# Mutating a minibinder against molybdopterin-guanine dinucleotide biosynthesis protein B

The target is molybdopterin-guanine dinucleotide biosynthesis protein B from Bacillaceae.

Target sequence: MQICQIAGYKHSGKTTLMNQLVRYFSEKGLQVGSLKHHGHGGEPEGLEGTDSHQHLKSGSVVSGVQGGELTQLTLQMPFELDELIKLYGTFPLDLLLIEGYKQANYRKIVLIKNEADLSLLRELSNIIAVGTRDVTLVENQKYPVFDLNDLKKDISALADYIRRGFDG

Starting binder sequence: GVSLPLEPQDDGSLFVELEVEPPDPRTDLQRLVITIRRRRDDGRVSYDVEIRVYNPDGTLDSELSFTLR

In silico complex, binder last:
């Protein structure tokens, strides 16, 4: 399973780029997973009152519900990102695209929205490319630069940078 | 660690095998929720898989999605 992060601040175009890359690689026949990190800002869980939720409140570590076309399993455990990546690696995924987890050390594309975002290029590790809607912000960067406004033109080149670990 | 080998069965069920370690009693517990939806299109079966991790306060920490064909 190959891994690539898409990192940037809010409204930098992460979700738009994620969706375009998932579509591109899926159309090429890859099995692609998309992982999004919310941290503490995600929506609350709306599963209160389910049988699975009530079993967990009664002290179960693992709980499951199976209906006709839906199966749900719940685990109560502490998870670090590296442990989650090992779990996800048990699925038949060719590529995992990660939105967020900026401080993790996986190969990443960094999105730059404005001049204030340029600090990410000094702070973040393992940068393989930079994406932006304004290429004038990132002139003379040492990384390949992709214009998010014209990504259809550059998507195949960006995809090649993402996959460059395979010849290894 | 947790291992989830997904294996389609003849009756349309999925085989799931979990290795579960006891939680550290001093660590706040997250909840990892795996949702698998079976779909049939023109006699082909696919599975939509979603994995959500919730923080101890109930907020969404992360989500993974993919489709198995």
């Amino acid at each position: 399973m190959q891994i690539c992060q898409i990192a940037g601040y809010k409204h930098s175009g992460k979700t738009t780029l994620m969706n375009q890359l998932v579509r591109y690689f899926s159309e090429k026949g890859l099995q692609v997973g998309s992982l999004k990190h919310h941290g503490h800002g995600g929506e609350p869980e709306g599963l209160e009152g389910t049988d699975s939720h009530q079993h967990l409140k009664s002290g179960s570590v693992v709980s499951g519900v199976q209906g006709g076309e839906l199966t749900q399993l719940t685990l109560q455990m502490p998870f670090e990102l590296d442990e989650l990546i090992k779990l996800y690696g048990t699925f038949p995924l060719d590529l995992l695209l990660i939105e967020g987890y900026k401080q993790a050390n996986y190969r990443k594309i960094v999105l730059i929205k404005n001049e204030a975002d340029l600090s990410l290029l000094r702070e973040l590790s393992n940068i393989i490319a930079v994406g932006t809607r304004d290429v004038t912000l990132v002139e003379n960067q040492k990384y390949p630069v992709f214009d998010l406004n014209d990504l259809k033109k550059d998507i195949s080149a960006l995809a090649d940078y993402i996959r460059r670990g395979f010849d290894g | 660690g947790v291992s989830l080998p997904l294996e389609p069965q003849d009756d349309g069920s999925l085989f799931v095998e979990l290795e579960v370690e006891p939680p550290d009693p001093r660590t706040d517990l997250q909840r990892l929720v795996i949702t698998i939806r079976r779909r049939r299109d023109d006699g082909r079966v696919s599975y939509d898989v979603e994995i959500r991790v919730y923080n101890p306060d109930g907020t969404l920490d992360s989500e993974l999605s993919f489709t198995l064909r």

All structures and binding outcomes here are computed predictions, untested by experiment.

## 1. I34->L/L64->R

If we make I34->L/L64->R in the binder, do we lose affinity?

Yes, predicted affinity falls. In the parent sequence, the best design so far, I34 pairs backbones with target L73, and L64 lies against target G33, S34, L35 and Y88. The variant cannot be placed reliably, so its contacts are unknown. Burying arginine's charge in that largely nonpolar site is a plausible cost.

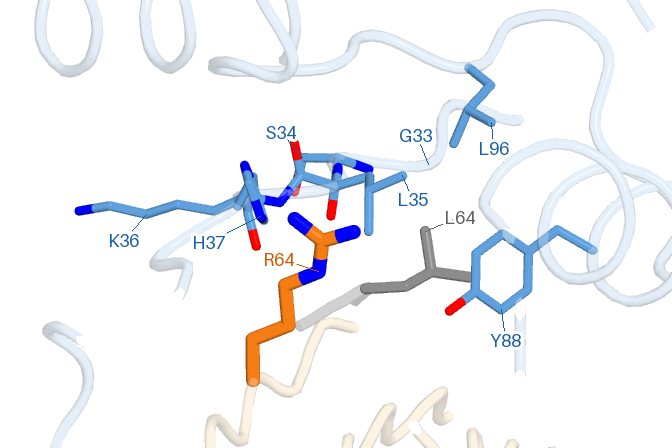
L64->R overlaid on the parent's pose near target L35 and Y88, with the old side chain gray, the new one orange and target residues blue. Only one of the repeated predictions is pictured each time, with dashes for its possible hydrogen bonds; some don't hold up in repeat predictions, and the text doesn't count them.

## 2. L29->K/E63->P

True or false: the L29->K/E63->P variant would outperform the parent sequence in binding the target.

False, it is predicted to underperform. Binder L29 originally touches target Q76 and M77, while E63 hydrogen-bonds to target K36, backbone to backbone. No dependable binding arrangement emerges for the variant. Proline lacks an amide hydrogen and may disrupt the strand pairing, though the lysine could also contribute.

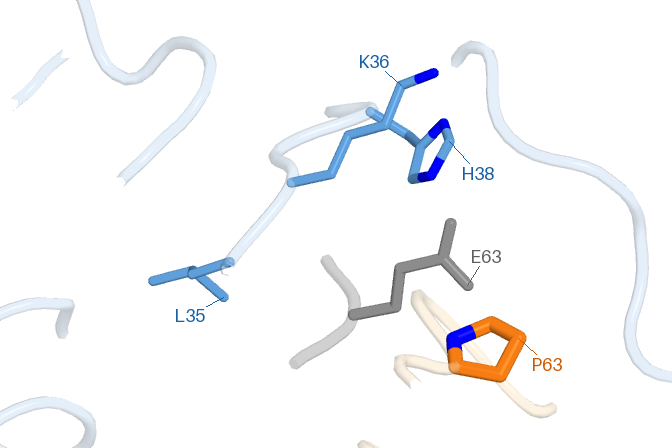
E63->P superimposed on the parent's pose, beside target L35, K36 and H38.

## 3. S65->V

In your opinion, does S65->V push the binder's affinity up or down?

Up, by prediction, and the variant becomes the parent sequence. Valine keeps the backbone hydrogen bond to target S34 but gives up serine's side-chain bond. Binder L4 and E63 also lose contacts, so the contacts do not explain the gain. Valine's preference for strands may steady the pairing.

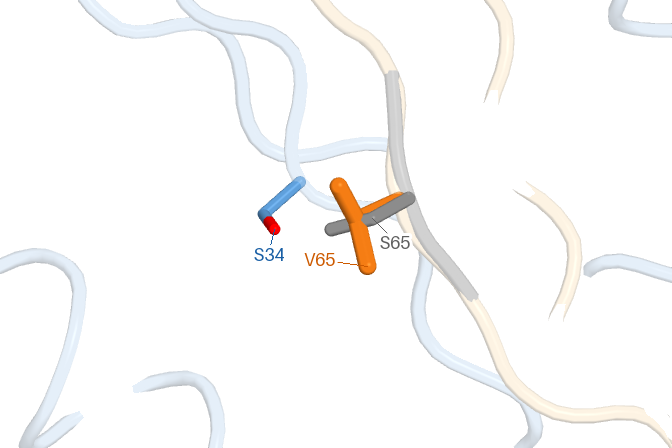
S65->V beside target S34.

## 4. R31->T/L32->M

If R31->T/L32->M were made, would you call the result a stronger or weaker binder?

Stronger in the model, and both mutations are carried forward. R31 only grazes the target in the parent, whereas threonine rests against target L47. M32 preserves leucine's backbone bond to target L75 and its packing with L75, F79 and L87. Binder V2 also gains target L75, M77 and F79. A closer fit around this hydrophobic patch may help, though neither mutation can be credited alone.

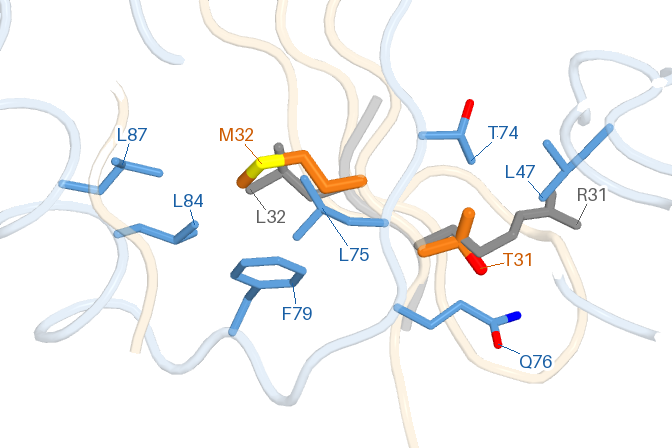
R31->T/L32->M among target residues including L47, L75, F79 and L87.

## 5. E21->Y/L29->A

True or false: the E21->Y/L29->A variant binds the target less tightly than the parent sequence does.

True, it is predicted to bind less tightly. E21 brushes target M77, while tyrosine finds no lasting partner. A29 still meets target Q76 and M77, but presumably covers less surface than leucine, and binder V20 loses target V62.

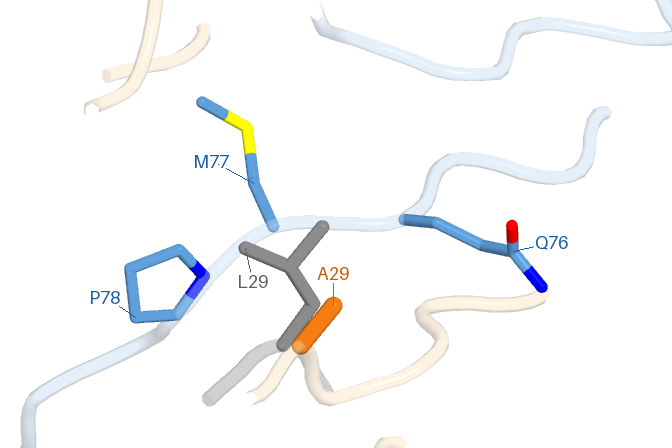
L29->A next to target Q76, M77 and P78.

## 6. D28->R/F66->Y

Does the D28->R/F66->Y variant bind the target more tightly than the parent sequence?

No; computed binding is far weaker. Binder position 28 skims target P78 either way, and Y66 retains phenylalanine's contacts with target F91 and L93. Binder L29 loses target Q76, which hardly explains so large a drop. Tyrosine's hydroxyl may be poorly accommodated among nonpolar neighbors.

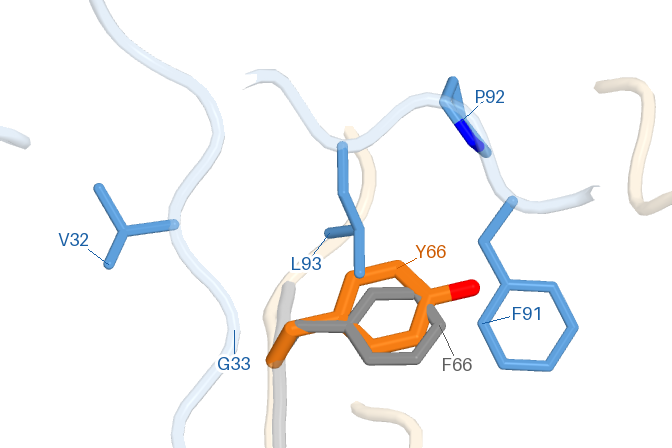
F66->Y near target F91, P92 and L93.

## 7. I51->R/L60->F

If we make I51->R/L60->F, do we lose affinity?

Yes, predicted affinity falls sharply. In the parent, I51 sits against target Y88 and F91, and L60 against target H38. The variant's placement is too uncertain to assign contacts. A long, charged arginine may fit badly beside those aromatic rings, and phenylalanine may crowd the target's H38 loop.

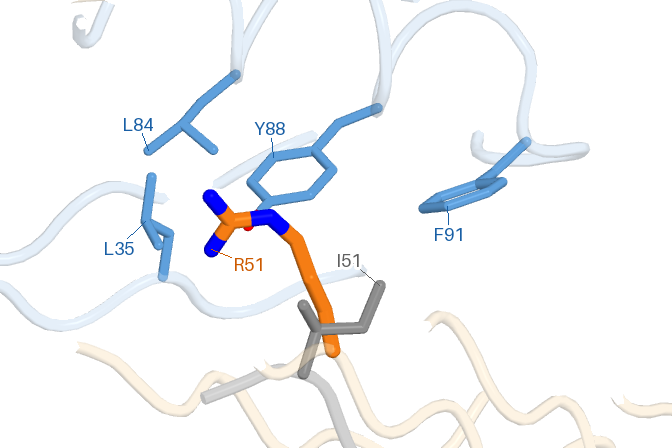
I51->R overlaid on the parent's pose, with target L35, L84, Y88 and F91.

## 8. L6->F/E63->D

True or false: the L6->F/E63->D variant would outperform the parent sequence.

False, it is expected to underperform. F6 keeps the contact with target F91, and D63 the backbone bond to target K36. Elsewhere, binder L4 gains target L87 and T90, while binder V2 loses target F79 and binder I34 loses its packing against target L73. Aspartate's low strand propensity or phenylalanine's bulk could be responsible.

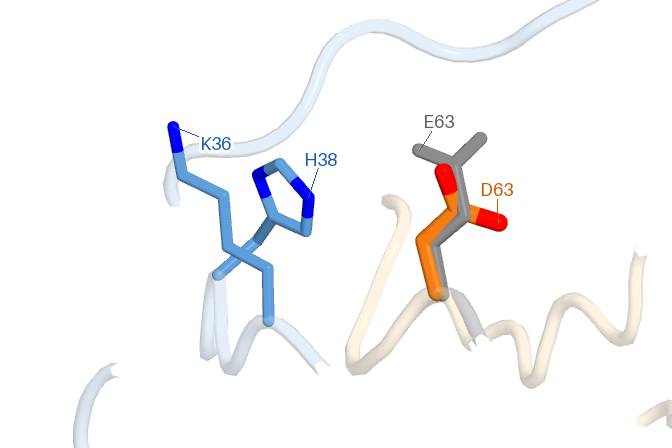
E63->D beside target K36 and H38.

## 9. V2->L/S3->V

Would you say V2->L/S3->V pushes affinity up or down?

Down, according to the prediction. V2 nestles among target L75, M77, F79 and L87, but leucine retains only L87. Binder position 3 merely trades a glancing contact with target L87 for one with T90. The patch seems to suit compact valine better than longer leucine.

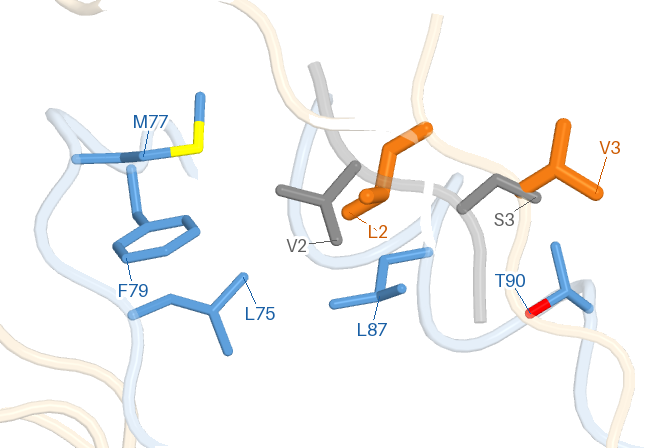
V2->L/S3->V with target L75, M77, F79, L87 and T90.

## 10. I36->T/Y54->N

If I36->T/Y54->N were made, would the binder be stronger or weaker?

Weaker, as modelled. T36 preserves the backbone bond to target T71, but N54 scarcely reaches target L47, which tyrosine leans against. Binder V2 also loses target L75 and F79. Reduced nonpolar packing probably contributes.

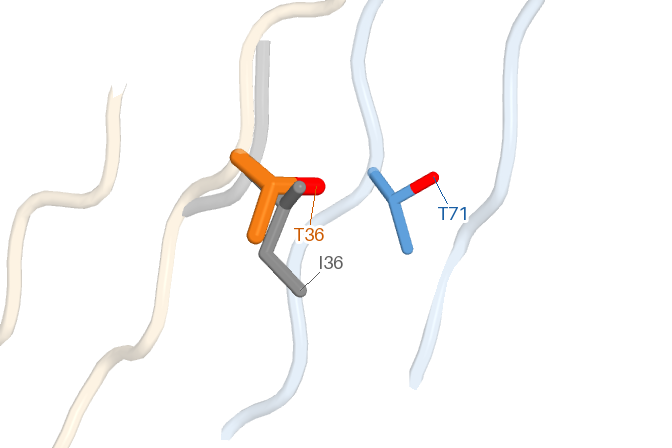
I36->T beside target T71.

## 11. R38->P

True or false: the R38->P variant binds less tightly than the parent sequence does.

True, its predicted binding is less tight. R38 makes both a salt bridge and a backbone hydrogen bond with target E69. Proline still touches E69 but, having neither a charge nor an amide hydrogen, forms neither bond. That likely explains the cost of this single mutation.

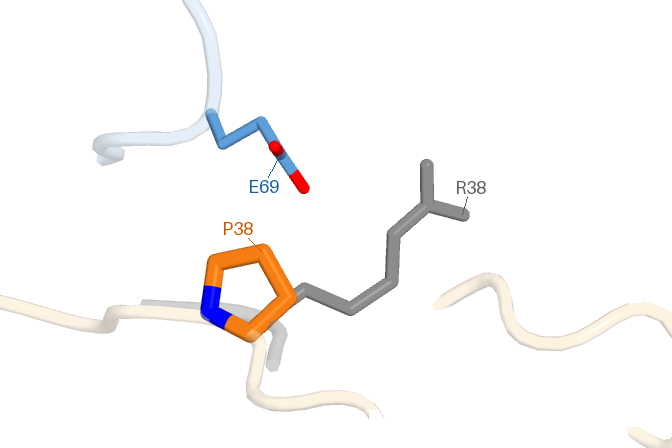
R38->P next to target E69.

## 12. S3->D/T67->V

Does the S3->D/T67->V variant hold the target more tightly than the parent sequence?

No; modelled binding is weaker. D3 loses serine's faint contact with target L87, and binder position 67 remains at the fringe of target Q31. The effect may be indirect, since binder V2, V20 and L64 lose target L75, V62 and F91, respectively.

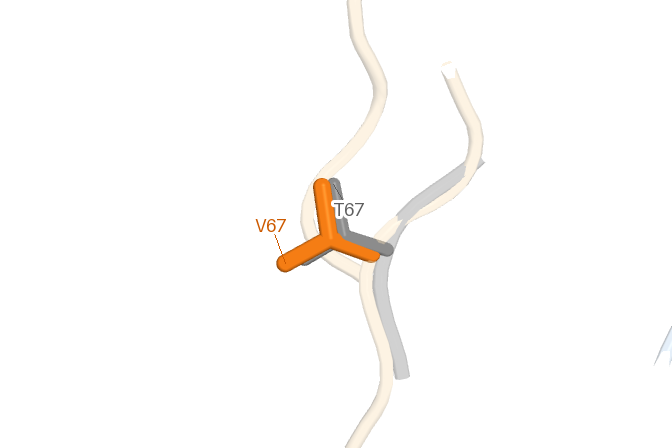
T67->V, with no target residue near enough to be drawn.

## 13. E19->S/I51->S

If we make E19->S/I51->S, do we lose affinity?

No, we gain a great deal of predicted affinity, and this variant becomes the parent sequence. Binder position 19 has no stable target contact before or after. Where I51 lies against target Y88 and F91, serine gives up F91 but touches Y88 and hydrogen-bonds to it. Binder M32 also gains target Y88, and binder L4 gains target L73 and T90, although some packing elsewhere is lost. A small polar side chain may satisfy the tyrosine's hydroxyl where arginine would be too large, but its effect is not separated from that of E19->S.

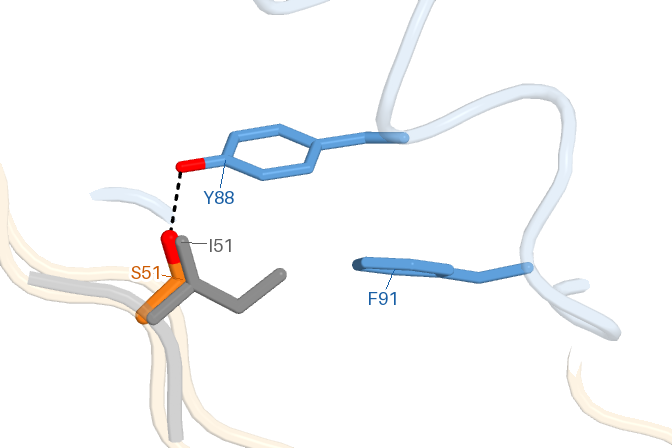
I51->S beside target Y88 and F91.

## 14. L18->M/L60->S

True or false: the L18->M/L60->S variant would bind better than the parent sequence.

False, it is computed to bind worse. M18 extends leucine's contact with target L75 to V62 and L73, and S60 adds a hydrogen bond to target H38 while losing G42. Nearby, binder N55 and T59 lose their holds on target G39 and H40. Loosening around this target loop may outweigh the new contacts.

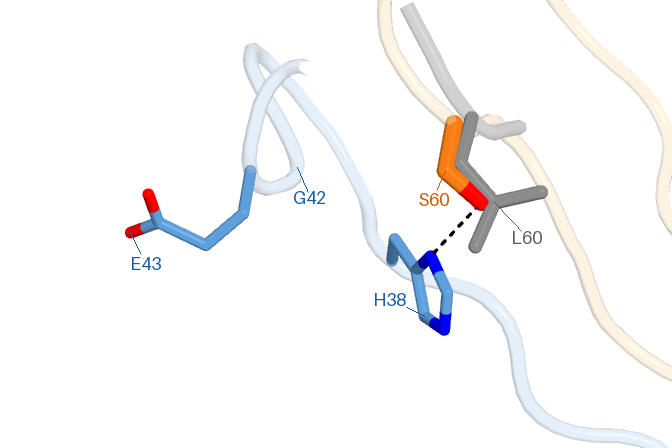
L60->S near target H38, G42 and E43.

## 15. D61->L/L64->I

What is your view: does D61->L/L64->I move affinity up or down?

Far down, in the prediction. D61 hydrogen-bonds to target H37 and pairs with the backbone of H38 and G39, and leucine loses all these bonds. L64 touches target G33, S34, L35, Y88 and F91, whereas isoleucine keeps only Y88. Either loss could unsettle this binder strand.

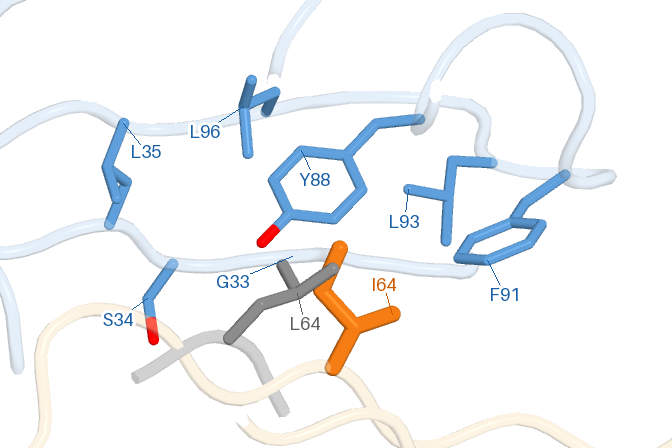
L64->I among target residues including G33, S34, L35, Y88 and F91.

## 16. V16->I/Y47->F

If V16->I/Y47->F were made, would you expect a stronger or weaker binder?

Stronger, by prediction, and both mutations are kept. V16 has no persistent target contact, while isoleucine just reaches target T71 and L73. Binder position 47 has none in either form. These contacts explain little, and better packing within the binder is one possibility.

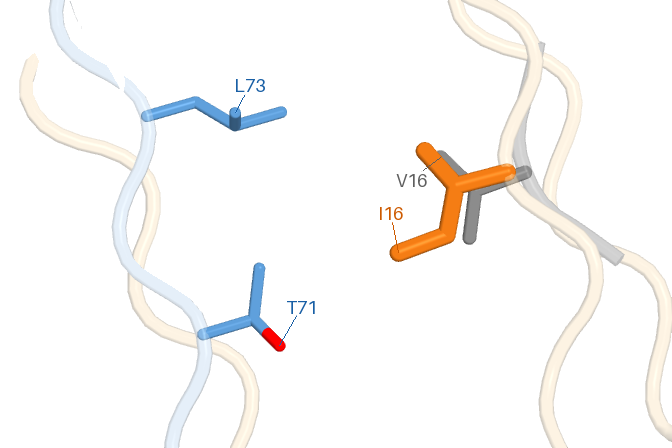
V16->I near target T71 and L73.

## What the target wants from a binder

The best design is variant 16, which carries V16->I/E19->S/R31->T/L32->M/Y47->F/I51->S/S65->V. Its interface is modelled with confidence, and it is predicted to bind far better than the starting design.

Final binder sequence: GVSLPLEPQDDGSLFIELSVEPPDPRTDLQTMVITIRRRRDDGRVSFDVESRVYNPDGTLDSELVFTLR

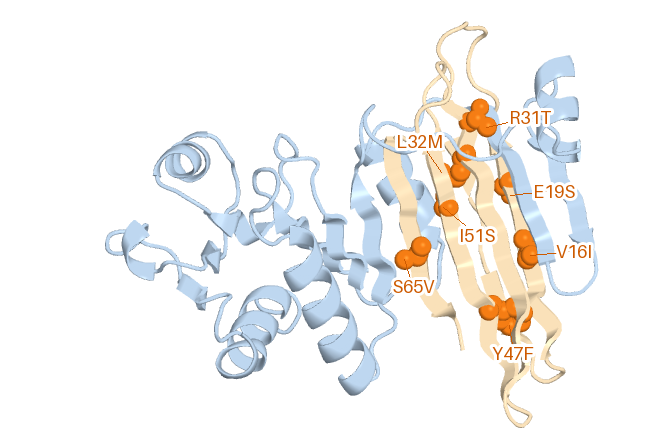
The final complex, with the target pale blue, the binder pale orange and side chains changed from the start as orange spheres.

The predictions favor a binder that pairs backbones with two target strands: binder residues 30 to 38 along target E69 to M77, and binder residues 61 to 65 along target S34 to G39. Strand-friendly T31 and V65 suit these stretches, with R38 forming a salt bridge to target E69 and D61 a hydrogen bond to target H37.

Around the strands, the predictions favor nonpolar side chains of particular shapes: compact V2 and flexible M32 near target L87, L64 against target L35 and Y88, and F66 against target F91 and L93. They also favor keeping binder L29, Y54 and L60, and placing a small hydrogen-bonding serine at binder position 51, beside target Y88.

They disfavor proline in the pairing strands, arginine at binder positions 51 and 64, tyrosine at 66 and replacement of D61. Most of these preferences are inferred from paired mutations, since only S65->V and R38->P are tested alone.